# Substitutions in a minibinder against a Ferroglobus DsrE family protein

The target was a DsrE family protein from Ferroglobus.

Target sequence: MAEKKLVFVLSKGLNYPDIARTTLMLAALSANLGIKTTVFCFQDGVEIMVKGALDKEEVKPGVPTIRQRLNEAIEAGVKIYVCSQTLVVRKIKEEDIIDEVEVAGAATFIYLALEADKVICIG

Starting minibinder sequence: MKKKKLTEEERELMKRFFEVFLDGIGGNPELVKILLDAVENLSEKEKQKILKKMKERLEEYEKEN

In silico complex, binder last:
Amino acid sequence: MAEKKLVFVLSKGLNYPDIARTTLMLAALSANLGIKTTVFCFQDGVEIMVKGALDKEEVKPGVPTIRQRLNEAIEAGVKIYVCSQTLVVRKIKEEDIIDEVEVAGAATFIYLALEADKVICIG
Amino acid sequence: MKKKKLTEEERELMKRFFEVFLDGIGGNPELVKILLDAVENLSEKEKQKILKKMKERLEEYEKEN
């Protein structure tokens, strides 16, 4: 059997936290099932990868946070990219992006999408 | 050699690929523009490799559906 590959698109962040949490949760689940899993962040999805950005998230008892779901995805081995074009447009410096993710151009996303079994965009 | 703009045919091919295989992206004009611009800025060799693969994927899909 060929290795299965999934790419999740993350374009929402603190503005739509349910979508961000669900995307990261499913990516983590995918990786834990042995699927080669990538999350590629565009738009508001890039902003949650800025150092300190998730400190603003309200923590409610019994409700998972975006930070928790992100950490689970990282621990599961999900490869996470942030779009370099979004960094330029939003004036975010690469040094301000958390160390656990990689900066990559939109062309990298295209190559990943062409090789993936499925590209999943929630919301 | 200057990088060539995508032809209208090439742009429609890419848009069709996005609609079929990248469901949530194909319906998002801002993301579609980002992706089209990114491919347009690639070397001609890389651009044609991508377009060829997109065409092949679409042809296989259309034969089965």
């Amino acid at each position: 059997m060929a290795e299965k590959k999934l790419v999740f698109v993350l374009s929402k962040g603190l503005n739509y936290p349910d979508i961000a949490r669900t995307t990261l949760m499913l990516a983590a689940l995918s990786a834990n099932l042995g699927i080669k899993t990538t999350v590629f962040c565009f738009q508001d999805g890039v902003e949650i990868m800025v150092k300190g950005a998730l400190d603003k998230e309200e923590v409610k008892p019994g409700v998972p946070t975006i930070r928790q779901r992100l950490n689970e995805a990282i621990e599961a081995g999900v490869k996470i990219y942030v779009c370099s074009q979004t960094l330029v447009v939003r004036k975010i410096k690469e040094e301000d992006i958390i160390d656990e993710v990689e900066v990559a151009g939109a062309a990298t996303f295209i190559y990943l999408a062409l090789e993936a079994d499925k590209v999943i965009c929630i919301g | 050699m200057k990088k060539k703009k995508l032809t209208e045919e090439e742009r429609e091919l890419m848009k069709r690929f996005f609609e079929v295989f990248l469901d949530g992206i194909g319906g998002n004009p801002e993301l579609v523009k980002i992706l089209l611009d990114a491919v347009e800025n690639l070397s001609e060799k890389e651009k044609q490799k991508i377009l060829k693969k997109m065409k092949e994927r679409l042809e296989e899909y259309e034969k089965e559906n």

All structures and binding effects described here were computed, and only experiments could confirm them.

## L31S

With L31S, binding was expected to decrease relative to the starting design. L31, in the binder's second helix, had packed against target F42 and Q43, whereas the mutant could not be placed reliably on the target. Serine is small and polar, so it probably left the aromatic ring of F42 poorly covered.

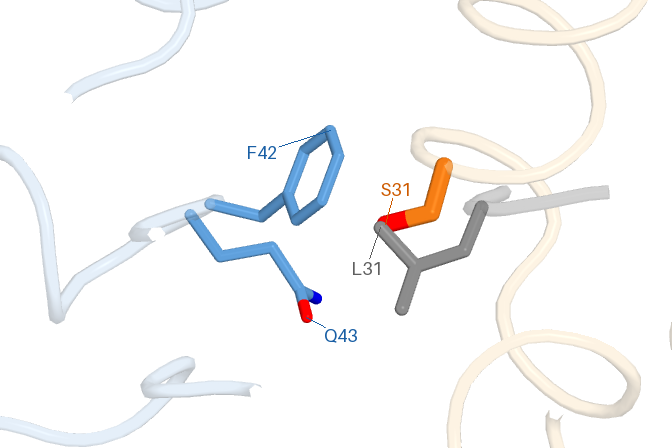
L31S near target F42 and Q43, with the old side chain in gray, the new one in orange and target residues in blue. Here and below, any dashes link polar atoms that lie close in one sampled model; the text goes by what most predictions agree on, which may be fewer bonds.

## L35E

Predicted binding was severely impaired in the L35E mutant. One turn further along the second helix, L35 had rested against target F42, F109 and I110. No dependable bound arrangement emerged with glutamate. Burying a carboxylate among these nonpolar side chains would cost it its water without supplying a polar partner, a likely reason for the large loss.

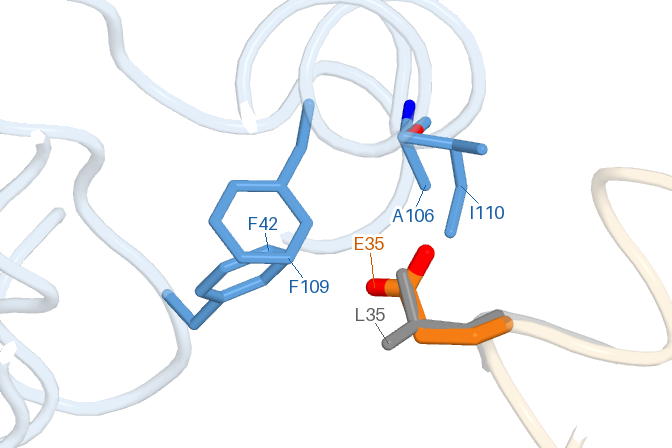
L35E, with the mutant laid onto the earlier design's pose, near target F42, A106, F109 and I110.

## E46T

Modelled binding after E46T was weaker. E46, in the binder's third helix, had only grazed target Y111, yet the threonine mutant had no well-defined position on the target. So light a contact did not explain the loss, though threonine's shorter reach or lower preference for helices may have contributed.

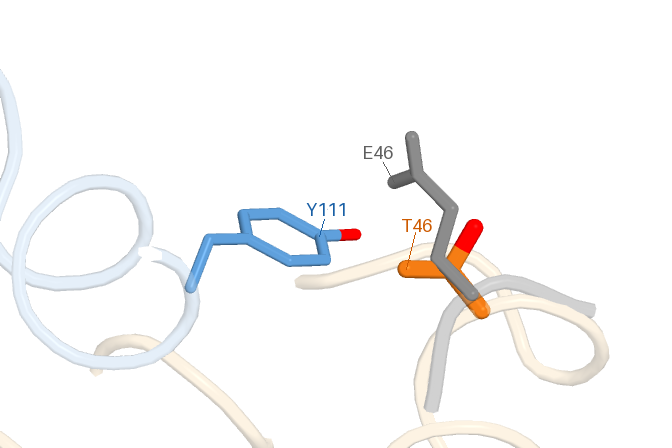
E46T beside target Y111.

## K53R

Once K53R was introduced, the design was predicted to bind about as tightly as before. Lysine in the third helix had packed against target L114, and arginine did the same. Both carry their charge at the end of a flexible hydrocarbon stretch, which seemed to serve equally well against the leucine. K53 was retained.

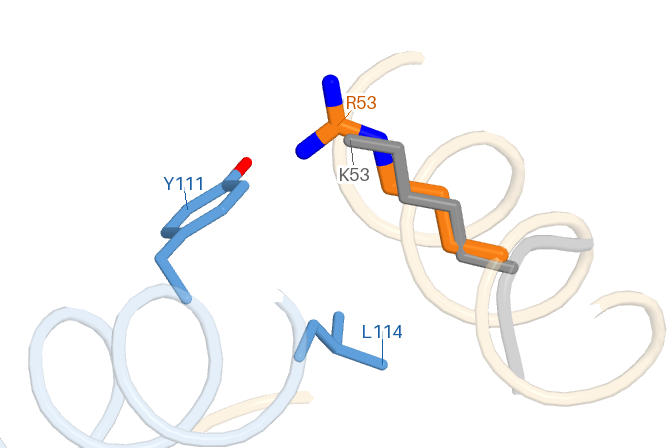
K53R beside target Y111 and L114.

## R57G

Given R57G, computed binding dropped. R57, later in the third helix, had formed a hydrogen bond to the backbone of target L114, and the mutant's placement was uncertain. Glycine has no side chain to make that bond and also tends to loosen helices, so either effect could have been responsible.

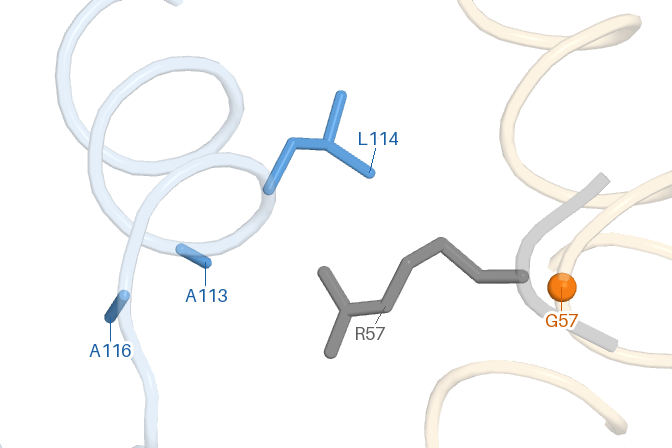
R57G near target A113, L114 and A116.

## E46L

The E46L mutant was predicted to associate less readily than the current lead, still the starting design. Glutamate's marginal contact with target Y111 gave way to a complex too uncertain to interpret. Leucine suits helices well, so poor helix formation could not account for both this result and E46T. Loss of the carboxylate was common to both.

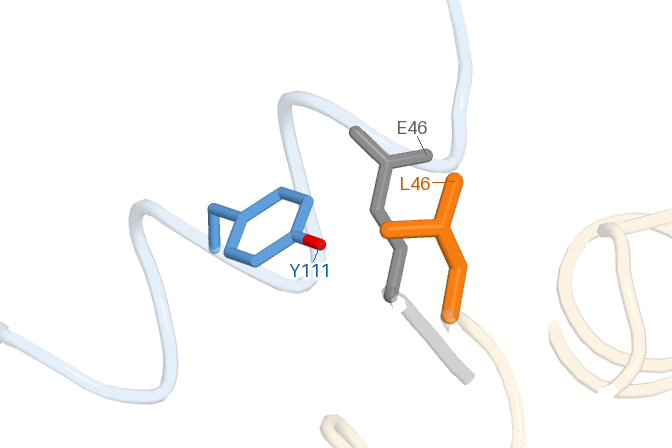
E46L beside target Y111.

## E46I

With E46I, binding was expected to fall below that of the current lead. Where glutamate had brushed target Y111, isoleucine produced no trustworthy binding geometry. Threonine, leucine and isoleucine had now all fared worse, suggesting that glutamate's charge or polar reach mattered more than its faint contact implied.

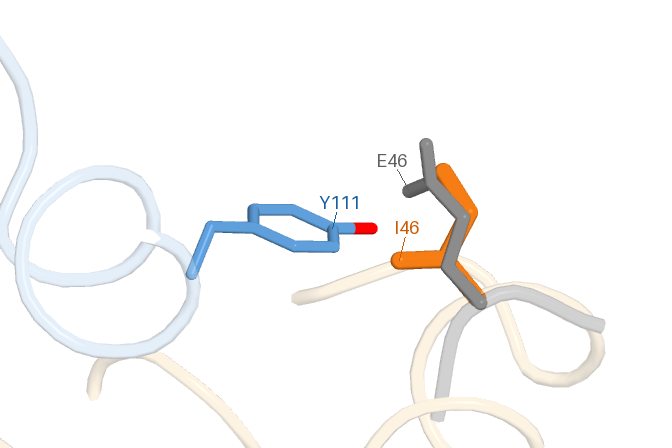
E46I beside target Y111.

## M54W

Predicted binding was greatly impaired by M54W. M54, in the third helix, had packed against target I110, and the tryptophan mutant did not settle into a reliable pose. Methionine can bend to fit a narrow space, while a rigid indole needs much more room. The site was probably too tight for it.

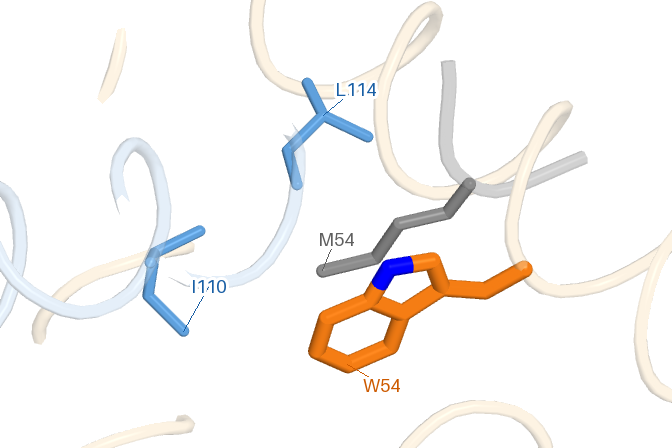
M54W near target I110 and L114.

## I34M

Modelled binding after I34M was stronger. In the second helix, I34 had made only glancing contact with target Q85 and A106. Methionine packed against both and also reached target F42 and C83. Its longer, unbranched chain apparently filled space that isoleucine could not reach. This mutant became the current lead, and M34 was carried forward.

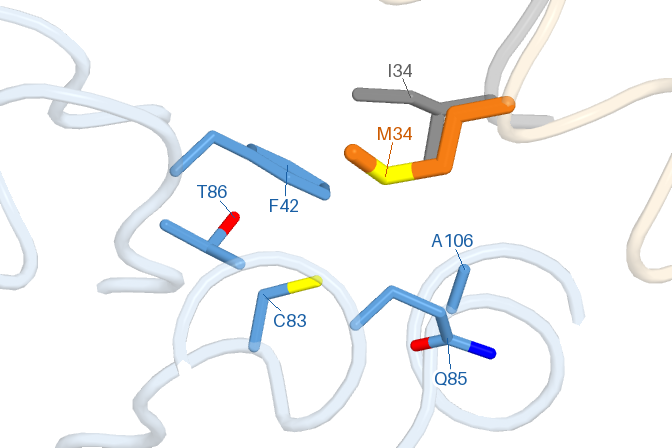
I34M among target F42, C83, Q85, T86 and A106.

## F18L

Once F18L was introduced, the design became a weaker binder in the prediction. F18, in the first helix, had packed against target I110, which leucine scarcely reached. Nonpolar character alone was apparently insufficient, and the larger ring seemed necessary to span the gap. F18 stayed.

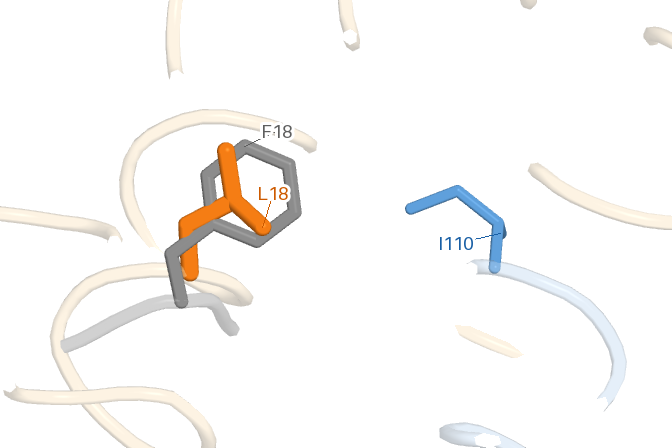
F18L beside target I110.

## F21K

Given F21K, computed binding rose. F21, at the end of the first helix, had only skimmed target V119. Lysine packed against target A113 and hydrogen-bonded to the backbone of target A116, while its own backbone bonded to that of target V119. A slender chain with a polar tip plausibly suited this mix of nonpolar surface and exposed backbone better than a ring.

Other contacts shifted too. Binder F17 gained packing on target A113, V20 gained a backbone hydrogen bond to target K118, and L22 exchanged target A113 for C121. Binder I25 lost target F109, and L31 lost target Q43. The mutant, carrying M34 and K21, became the current lead.

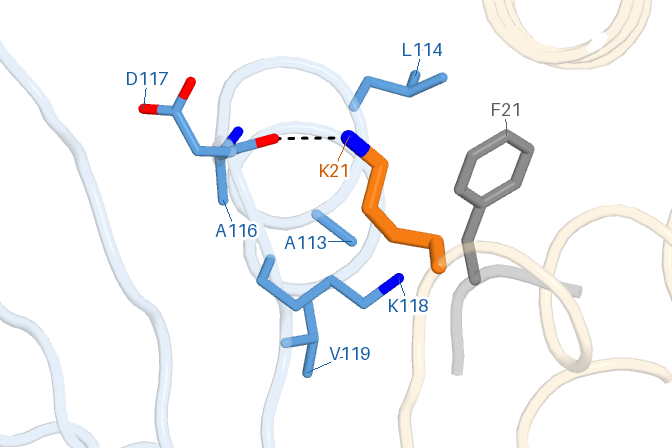
F21K near target A113, L114, A116, D117, K118 and V119.

## K53I

The K53I mutant was predicted to associate far less readily than the current lead. K53 had by then been packing against both target Y111 and L114, but isoleucine left the binder without a credible docked position. Because arginine had been tolerated, the cause could have been either the missing charge or isoleucine's branching close to the helix backbone.

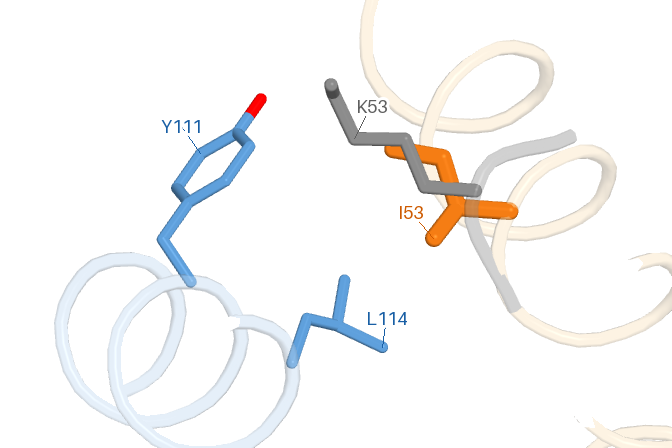
K53I beside target Y111 and L114.

## E30D

With E30D, binding was expected to decrease sharply relative to the current lead. At this second-helix position, glutamate and aspartate alike made only slight contact with target Q43, so the local contacts did not explain the result.

Further away, binder V20 and K21 lost their backbone hydrogen bonds to target K118 and V119, and F17 lost target A113. Binder L22 regained target A113, and I25 gained target V9 and F109. The shorter acid may have shifted the preceding loop, trading backbone bonds for less valuable packing. E30 was kept.

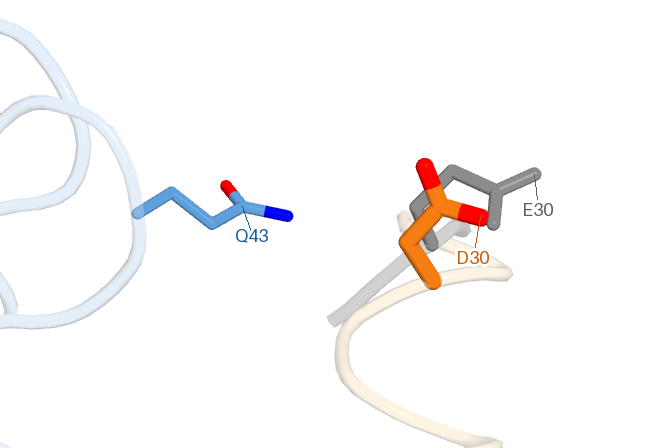
E30D beside target Q43.

## L22A

Predicted binding was improved in the L22A mutant. L22, in the loop after the first helix, had packed against target F109, V119 and C121. Alanine kept only V119, and binder D23 lost its packing on target K118. These losses did not account for the gain, although a small side chain may have let the loop lie more comfortably along the target's strand. A22 joined M34 and K21 in the current lead.

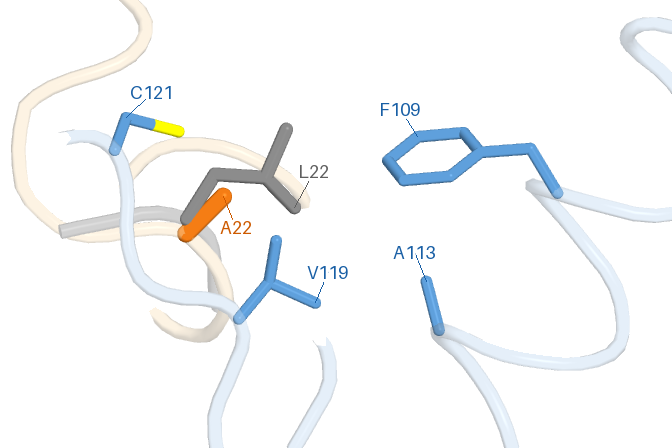
L22A near target F109, A113, V119 and C121.

## K53L

Modelled binding after K53L was about the same. Leucine packed against target L114 as lysine had, while binder M34 lost contact with target A106. The positive charge therefore seemed dispensable. Lysine, arginine and leucine all favor helices and are unbranched at the first side-chain carbon, which pointed to shape as isoleucine's problem, although the changes were tested on different leads. K53 remained.

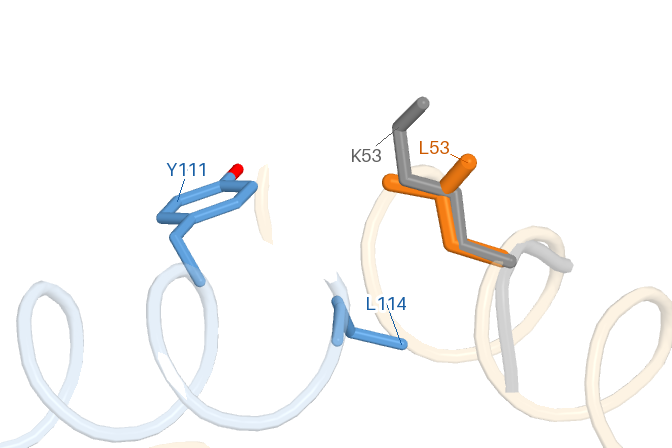
K53L beside target Y111 and L114.

## I25V

Once I25V was introduced, the design became a much weaker binder in the prediction. I25, in the loop between the first two helices, had packed against target C121. Valine kept that contact and added target V9, while binder M34 picked up target C83 and Q85 and L35 picked up target A106.

However, binder V20 lost its backbone hydrogen bond to target K118, and K21 and D23 lost their backbone pairing with target V119. The shorter side chain may have drawn the loop out of alignment. As with E30D, extra packing did not appear to compensate for lost backbone bonds, and I25 was retained.

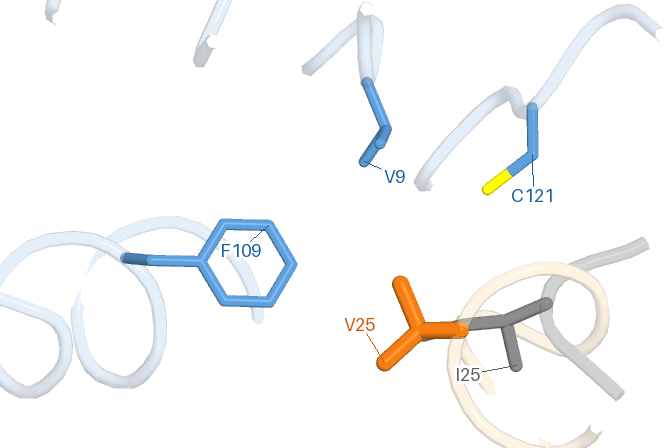
I25V near target V9, F109 and C121.

## The final design

The best design carried I34M, F21K and L22A. It was predicted to bind far better than the starting design, and its interface was modelled with confidence.

Final sequence: MKKKKLTEEERELMKRFFEVKADGIGGNPELVKMLLDAVENLSEKEKQKILKKMKERLEEYEKEN

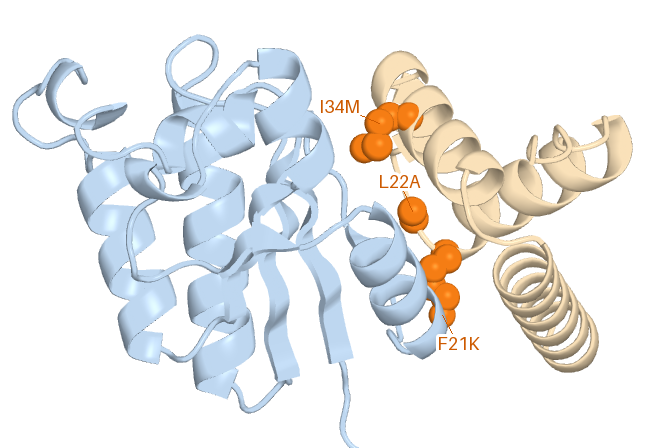
The whole final complex, with the target in pale blue, the binder in pale orange and the side chains that differ from the start as orange spheres.

## What the predictions favored for this target

The predictions favored nonpolar side chains of suitable size over target F42, A106, F109 and I110. Binder L31, M34 and L35 covered F42, with M34 also reaching A106 and L35 reaching F109, while I50 and M54 lay against I110. Flexible methionine was preferred at 34 and 54, and phenylalanine outperformed leucine at 18. Serine at 31, an acid at 35 and tryptophan at 54 were changes to avoid.

They also favored backbone hydrogen bonding along target K118 to C121. Binder V20 bonded to K118, K21 paired with V119, and D23 paired with V119 and C121. Lysine at 21 and alanine at 22 suited this segment. Shortening I25 or E30 cost backbone bonds and much predicted binding, even as packing contacts were added.

Around target Y111 and L114, the preference was for side chains with reach. Binder E46 hydrogen-bonded to Y111 in the final model and outperformed every uncharged replacement tried. R57 bonded to the backbone of L114 and was preferred to glycine, while F17 packed against target A113 and L114. Position 53 accepted lysine, arginine or leucine against L114, but the predictions strongly disfavored isoleucine there.